The target is a MarR family transcriptional regulator from Burkholderiales, possibly a single domain of it, and the binder is a nanobody. Every structure and every effect on binding described here is calculated, and none is measured.

Target sequence: MMPAELPAFKVIQKLGRTYRAMLSSFDASLGQPLPRWRILLALHQQGEVSQKQLVEDLRIDPAALTRQVKAMQNLGLIVRRPDERDNRLTNVSLTQQGIDVVLQILPRRAAFFDQMLSDLSADDVETLGRLLDKLERRLSTGMLDAPSGKSGGRLRAASPSTDTA

Starting nanobody: QVQLVESGGGLVQAGGSLRLSCAASGFTGAINMAAWYRQAPGKEREWVAAIWLSGGRTKYADSVKGRFTISRDNAKNTVYLQMNSLKPEDTAVYYCYVFQGNEYWGQGTQVTVSA

The predicted pose of the binder on its target:
């Protein structure tokens, strides 16, 4: 028999379960995984962008971004090419097929999030946003009192500003 | 406050024409991309035409290619959809979509094409 969990730990477990459910529902409803959709949308909105800029803009792990971009290229959604002025940079842009996918998904995505949030009031959504901002900011500025780092949440590492903090 | 106001919808006989307008106000700077979507009764909203700021590029759904033209007037921050040779199948609520930092949807304007 496990001891009772702390209330904070249960909240973090709920956050993780909710995020995974959203990812699964997004894919099932829209036919594109949310992480891929974020890349597609960024390219649609900005045109050709370097992989380095995508990492910075979307705050995605660089290795994960590279895997996503390679998979998207294999699906015919994007093309990659070296930057003409700095060949250490790889630029990414949408194909015509990639553009078609974005145009089809935009209204479905709007409907998806309207439905996902339908049981929440506007005040609930605003409060949730503020609470998540606080958590994200704390994690981004470093965990000064958590040397063991083994506590339960495997939250996405924002690059903490190292102790500059 | 950002607002999109669609106008120009109405009832028209098959073979006729309409011009839809989407006036965008409250935006700072240029619109990156705009599009028209439509939703017929009992169907999902579908894209019809899109226009990008860069290069003035346009794209059309196959069902409207050659009949519809999307354009914009940057001085007025207005996006247009010229619809010619209208068919009963074009009957729908038409929505304006604009991207400029955020995504914005209009409230829609009804287009009804009678046989």
């Amino acid at each position: 028999m496990m001891p009772a969990e702390l209330p904070a730990f249960k909240v973090i477990q709920k956050l993780g379960r909710t995020y995974r459910a959203m990812l699964s529902s997004f894919d099932a409803s829209l036919g594109q995984p949310l992480p891929r959709w974020r890349i597609l949308l960024a390219l649609h909105q900005q045109g050709e962008v370097s992989q380095k800029q995508l990492v910075e803009d979307l705050r995605i792990d660089p290795a994960a971004l590279t895997r996503q971009v390679k998979a998207m290229q294999n699906l015919g959604l994007i093309v990659r090419r070296p930057d003409e002025r700095d060949n250490r940079l790889t630029n990414v842009s949408l194909t015509q097929q990639g553009i078609d996918v974005v145009l089809q998904i935009l209204p479905r995505r709007a409907a998806f999030f309207d439905q996902m949030l339908s049981d929440l009031s506007a005040d609930d959504v605003e409060t949730l946003g503020r609470l998540l901002d606080k958590l994200e900011r704390r994690l981004s500025t470093g965990m000064l009192d958590a040397p063991s780092g083994k506590s339960g949440g495997r939250l996405r590492a924002a690059s903490p500003s190292t102790d500059t903090a | 406050q950002v607002q999109l106001v669609e106008s120009g919808g109405g009832l028209v006989q098959a073979g006729g024409s309409l011009r839809l307008s989407c006036a965008a106000s409250g935006f700072t700077g240029a619109i990156n991309m705009a599009a028209w979507y439509r939703q017929a009764p009992g169907k999902e909203r579908e894209w019809v035409a899109a226009i990008w700021l860069s290069g003035g590029r346009t794209k059309y759904a196959d069902s409207v290619k050659g009949r519809f033209t999307i354009s914009r007037d940057n001085a007025k921050n207005t996006v247009y959809l010229q619809m010619n040779s209208l068919k009963p199948e074009d009957t729908a609520v038409y929505y304006c979509y604009v991207f400029q930092g955020n995504e914005y949807w209009g409230q829609g304007t009804q287009v009804t094409v009678s046989a």

Residues are numbered sequentially along each chain, without an antibody numbering scheme, and substitutions are always in the binder. The starting design sits against target helices. Its framework residues Y37, R45, W47 and W105 cover target L103, Q104, L106 and P107, while its E44 forms a salt bridge with target R108. Its three CDR loops reach the surrounding surface, including target H44, Q45, I99, D100 and R109. This design is the first running best.

Problem: Had the binder carried N to T at position 32 and Q to D at position 100, would it be predicted to hold the target more firmly?

Solution: No, about as firmly as before. In CDR1, N32 only grazes target Q45, and T32 makes no steady contact. Neither side chain at CDR3 position 100 engages the target, so little appears to be at stake. The starting design stays.

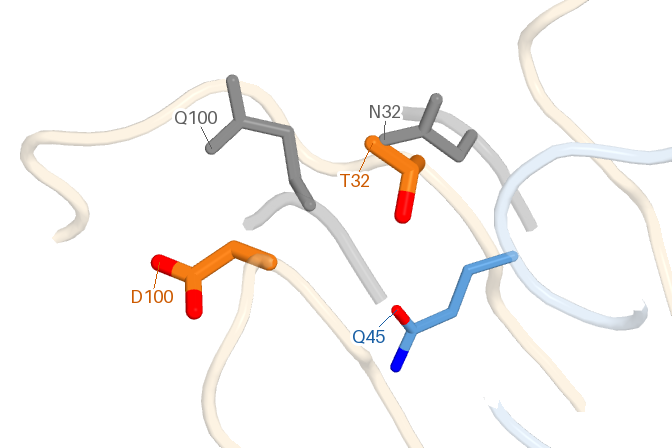
N to T at 32 and Q to D at 100 near target Q45, with old side chains gray, new ones orange and target residues blue. Each close-up shows one of several predicted models, with close polar atoms joined by dashes; the text goes by what most predictions agree on, which may be fewer bonds.

Problem: True or false: W to M at position 52 with F to N at position 99 weakens predicted binding.

Solution: True, and greatly. W52 in CDR2 rests against target H44 and I99, and F99 in CDR3 against target Q45. The candidate cannot be placed with confidence. Losing two broad aromatic surfaces may be the cause, though their shares cannot be separated.

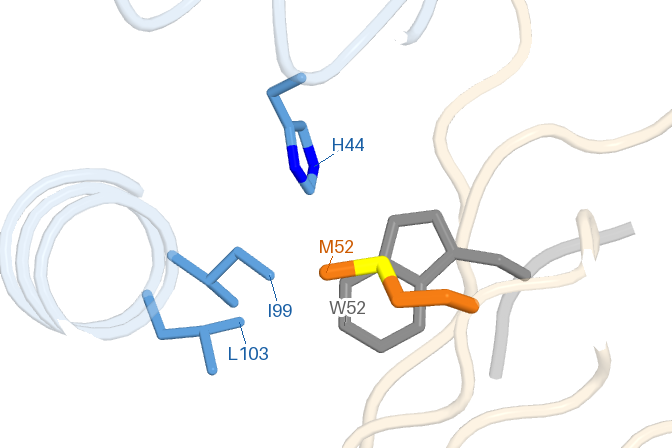
W to M at 52, with target H44, I99 and L103.

Problem: Can W to N at position 52 with Y to W at position 97 be regarded as beneficial for modelled engagement?

Solution: No, it is highly detrimental, and no reliable pose emerges. A small, polar N52 probably cannot cover target H44 and I99 as tryptophan does. In CDR3, Y97 lies against target L106, and enlarging it could also contribute.

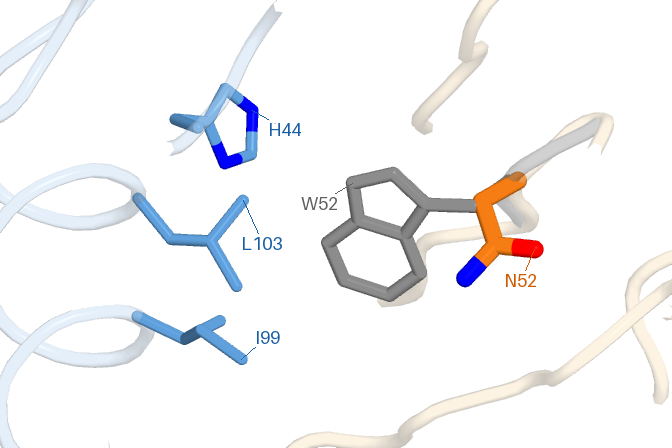
W to N at 52, laid onto the earlier pose, with target H44, I99 and L103.

Problem: True or false: with R to E at position 57 and E to R at position 103, the binder is no longer expected to bind as well as the running best.

Solution: True, it is expected to bind far less well, and its placement is uncertain. R57 in CDR2 has no steady contact, but E103 in CDR3 pairs with target R109. Reversing that charge could turn attraction into repulsion.

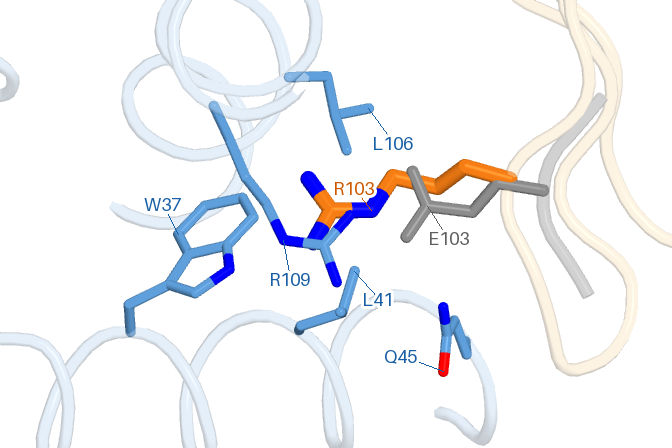
E to R at 103, laid onto the earlier pose, with target L41, Q45, L106 and R109.

Problem: For predicted binding, is K to R at position 59 with Y to I at position 97 an upgrade or a downgrade?

Solution: A downgrade, with no dependable pose. K59 in CDR2 hydrogen-bonds to target Q96, forms a salt bridge with target D100 and lies along target I99 and L103. Arginine keeps the charge, but its broader tip may fit poorly. The change beside target L106 could equally be responsible.

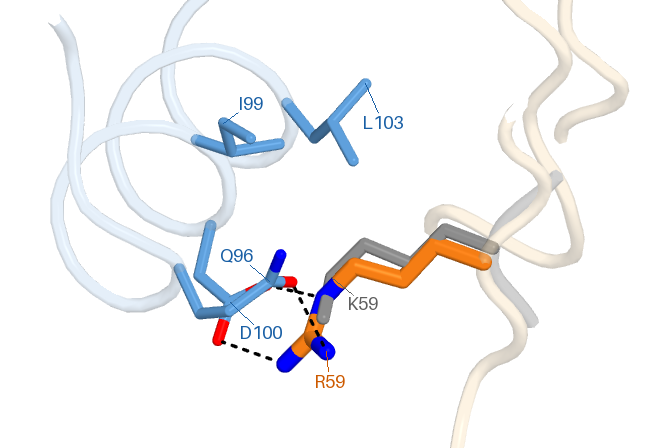
K to R at 59, with target Q96, I99, D100 and L103.

Problem: Had the binder carried A to S at position 30, F to N at position 99 and E to G at position 103, would its modelled hold be firmer?

Solution: Yes, firmer. Position 30 in CDR1 stays clear of the target, N99 still meets target Q45, and G103 gives up the salt bridge to target R109. The pose shifts, and the backbone of binder G101 gains a hydrogen bond to target Q45. Glycine's flexibility may let CDR3 settle differently, but no substitution is isolated. All three enter the running best.

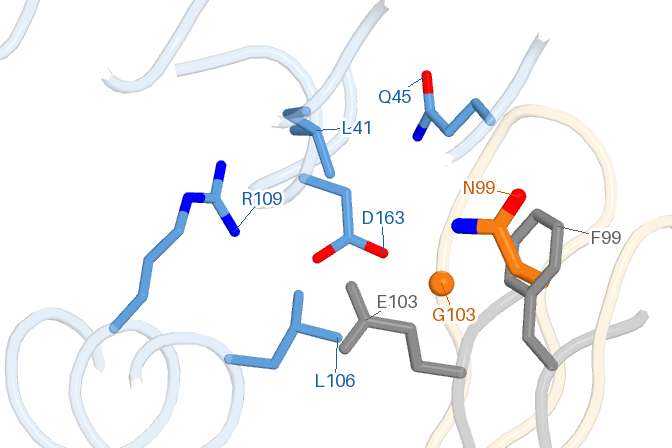
E to G at 103 and F to N at 99, with target L41, Q45, L106 and R109.

Problem: True or false: N to Y at position 32, K to I at position 59 and Y to T at position 97 together weaken predicted binding.

Solution: True, severely, leaving no trustworthy pose. Isoleucine cannot reproduce the polar links from K59 to target Q96 and D100. Meanwhile, Y32 adds bulk near target Q45 and T97 offers target L106 less surface. Any of these may matter.

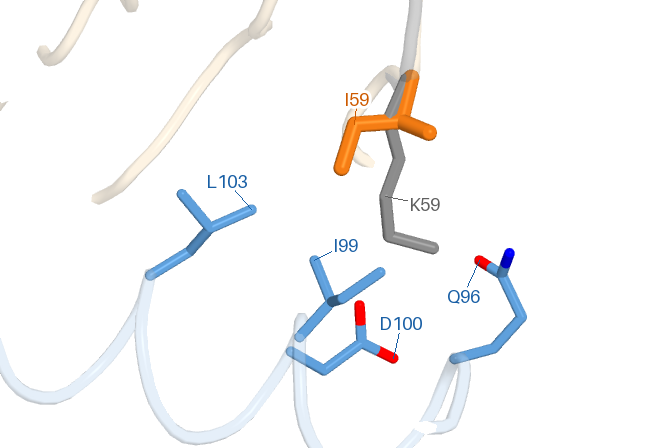
K to I at 59, laid onto the earlier pose, with target Q96, I99, D100 and L103.

Problem: Can N to T at position 32 with Y to L at position 97 be regarded as beneficial for computed engagement?

Solution: No, it is strongly detrimental, and the binder's position is unresolved. Y97 loses the ring that meets target L106, while N32 only brushes target Q45. T32 was tolerated in the first candidate, which casts suspicion on L97, but the surrounding sequence differs.

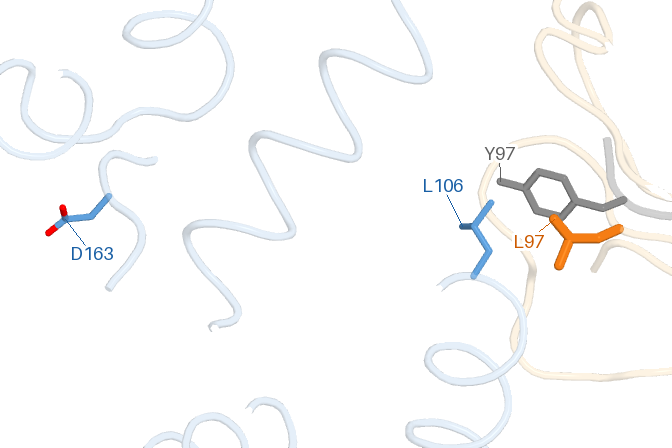
Y to L at 97, with target L106.

Problem: True or false: with A to M at position 34 and N to F at position 99, the binder is no longer predicted to bind as well as the running best.

Solution: False, it is predicted to bind better. N99 meets only target Q45, whereas the restored F99 also reaches target L41 and H44, a plausible home for a nonpolar ring. M34 in CDR1 makes no steady contact but may act indirectly. Neighbouring M33 gains target L103, although binder W105 loses target L106. Both substitutions are carried forward.

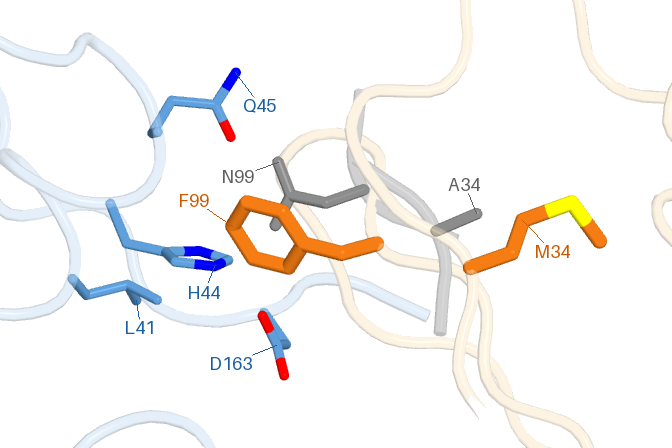
N to F at 99 and A to M at 34, with target L41, H44 and Q45.

Problem: For modelled binding, is Y to G at position 97 with F to W at position 99 an upgrade or a downgrade?

Solution: A large downgrade. G97 has no side chain to offer target L106. The bigger W99 reaches that leucine and keeps target L41 and Q45, but leaves target H44. Binder N32 also loses the hydrogen bond it makes to the target Q45 backbone in the running best. Added bulk at one position apparently fails to replace packing at the other.

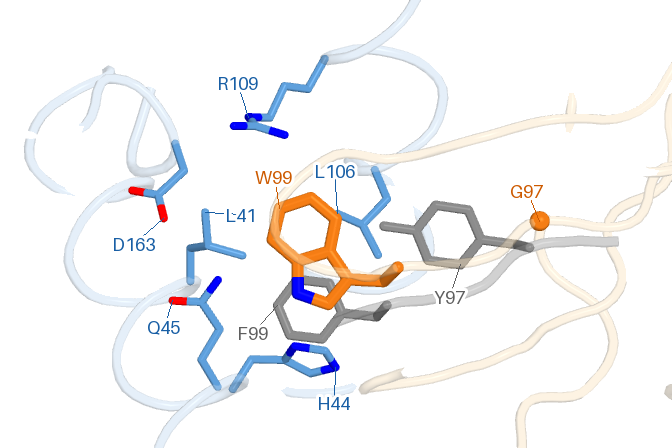
F to W at 99 and Y to G at 97, with target L41, H44, Q45 and L106.

Problem: Had the binder carried Y to F at position 97 and N to A at position 102, would it be expected to hold more firmly?

Solution: No, less firmly. F97 meets target L106 just as Y97 does, and CDR3 position 102 has no steady contact either way. The contacts leave this loss unexplained.

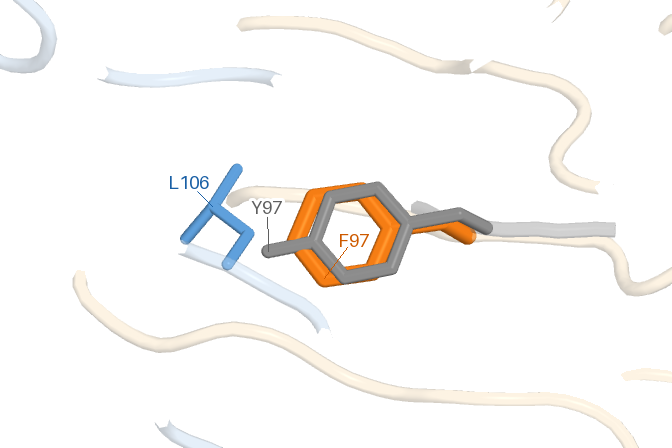
Y to F at 97, with target L106.

Problem: True or false: A to E at position 50, R to I at position 57 and Y to S at position 97 together weaken computed binding.

Solution: True, by a wide margin, and no convincing pose is found. A50 in CDR2 just reaches target L103, so glutamate may force a charge against a nonpolar surface. The light contacts of R57 with target Q96 and I99, and the packing of Y97 on target L106, are also at risk.

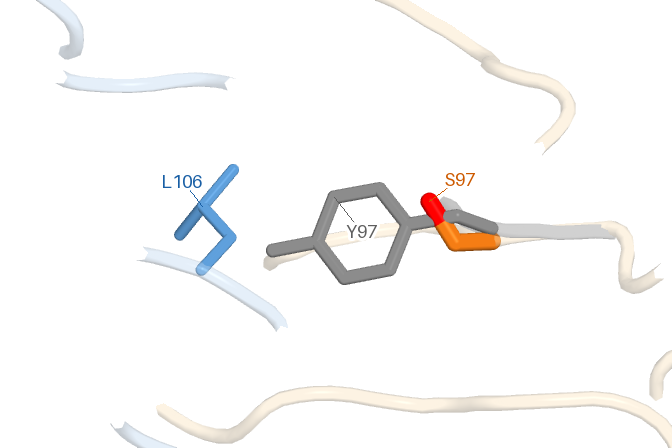
Y to S at 97, laid onto the earlier pose, with target L106.

Problem: Can Y to N at position 97, F to I at position 99 and Q to N at position 100 be regarded as beneficial for predicted engagement?

Solution: No, they are very detrimental, and the pose is in doubt. Q100 has no steady contact to lose. The likelier cause is removing both CDR3 rings, which cover target L106 and target L41, H44 and Q45.

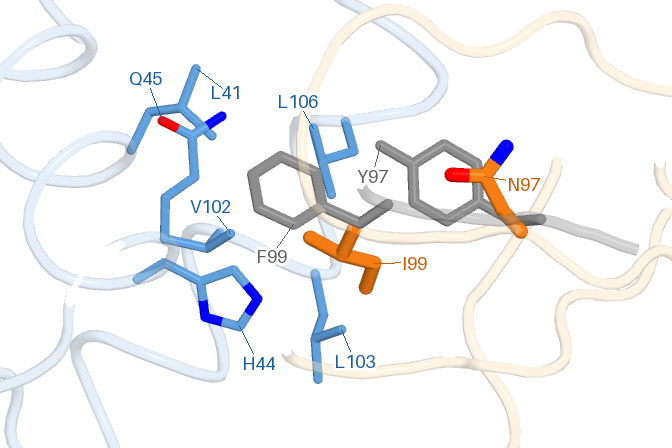
F to I at 99 and Y to N at 97, with target L41, H44, Q45 and L106.

Problem: True or false: with M to A at position 34, G to K at position 55 and G to E at position 103, the binder is no longer predicted to match the running best.

Solution: True, it is predicted to bind much less well. E103 regains target R109 and hydrogen-bonds to target Q45, while positions 34 and 55 make no steady contact. However, N32 loses its hydrogen bond, M33 leaves target L103, and K59 trades packing on target I99 for target Q96. A recovered salt bridge does not guarantee a better overall fit.

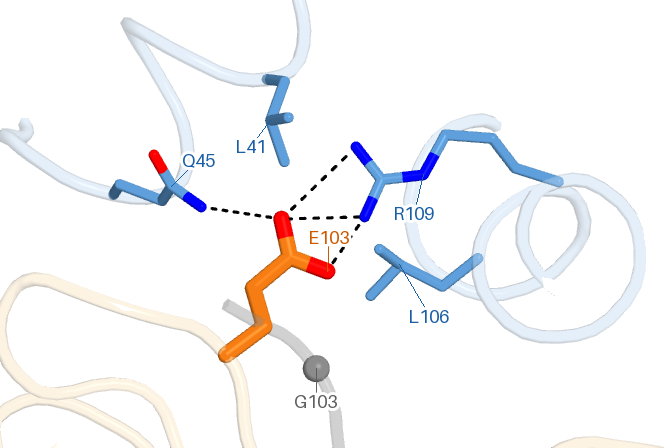
G to E at 103, with target L41, Q45, L106 and R109.

Problem: For expected binding, is N to S at position 32, F to G at position 99 and G to Y at position 103 an upgrade or a downgrade?

Solution: A steep downgrade, without a settled pose. G99 removes the ring against target L41, H44 and Q45. The shorter S32 may miss the target Q45 backbone, and Y103 may crowd CDR3.

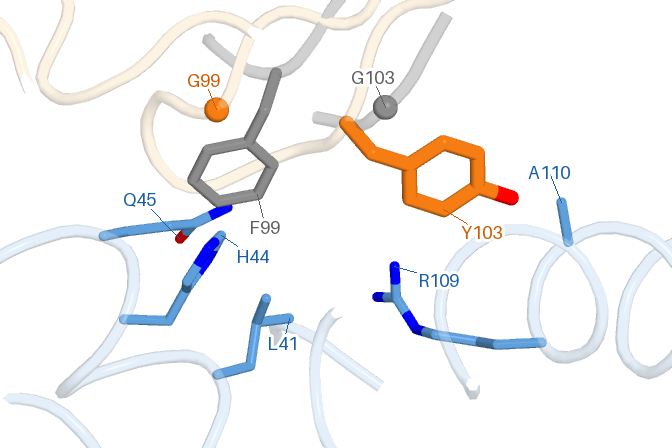
F to G at 99 and G to Y at 103, with target L41, H44, Q45 and R109.

Problem: Had the binder carried Y to L at position 97 and Q to D at position 100, would its predicted hold be firmer?

Solution: Yes, firmer. L97 only skims target L106, but binder W105 regains that residue, and D100 in CDR3 lightly touches target Q45. The smaller leucine may make room for the tryptophan. Yet L97 earlier fared badly alongside T32 and N99, so any benefit seems to depend on context. Both substitutions join the running best.

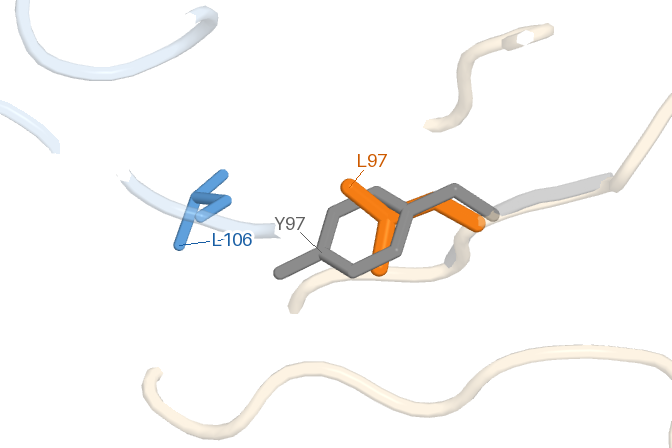
Y to L at 97, with target L106.

Problem: True or false: L to Y at position 97, F to Y at position 99 and D to E at position 100 together weaken modelled binding.

Solution: True, considerably. Y97 lies against target L106 again, while binder W105 and position 99 both lose it. Y99 keeps target L41 and H44 and hydrogen-bonds to target Q45, which E100 no longer touches. M33 also leaves target L103, and binder E44 stops packing on target R108. These scattered losses may outweigh the new bond.

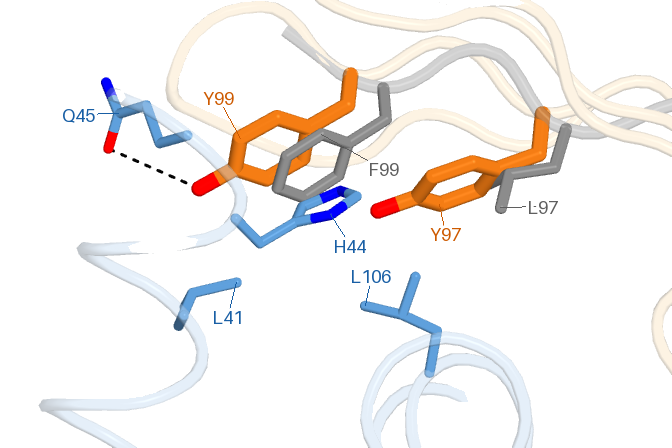
F to Y at 99 and L to Y at 97, with target L41, H44, Q45 and L106.

The best design overall carries A to S at position 30, A to M at 34, Y to L at 97, Q to D at 100 and E to G at 103. It is predicted to bind far better than the start, with moderate confidence in its interface.

Final nanobody: QVQLVESGGGLVQAGGSLRLSCAASGFTGSINMMAWYRQAPGKEREWVAAIWLSGGRTKYADSVKGRFTISRDNAKNTVYLQMNSLKPEDTAVYYCLVFDGNGYWGQGTQVTVSA

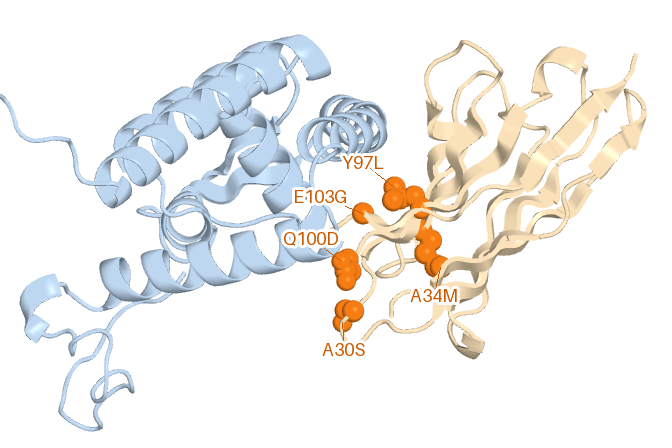
The whole final complex, with the target pale blue, the binder pale orange and side chains that differ from the start as orange spheres.

The predictions favor broad nonpolar and aromatic cover of this target's helices. Binder M33, Y37 and W47 gather around target L103, and W105 spans target L106, P107 and A110. W52 covers target I99 and hydrogen-bonds to target H44, while F99 meets target L41, H44 and L106. Polar partners complete the fit: K59 for target Q96 and D100, E44 for target R108, and N32 and Y37 for the backbones of target Q45 and L103.

In this setting, the predictions also favor leucine at binder position 97 and glycine at 103, even at the cost of the salt bridge to target R109. They discourage replacing W52 or K59, putting a charge at 50, using tiny or small polar residues at 97, and exchanging F99 once it is seated against target L41 and H44. Because substitutions came in groups, these preferences are inferences from combinations.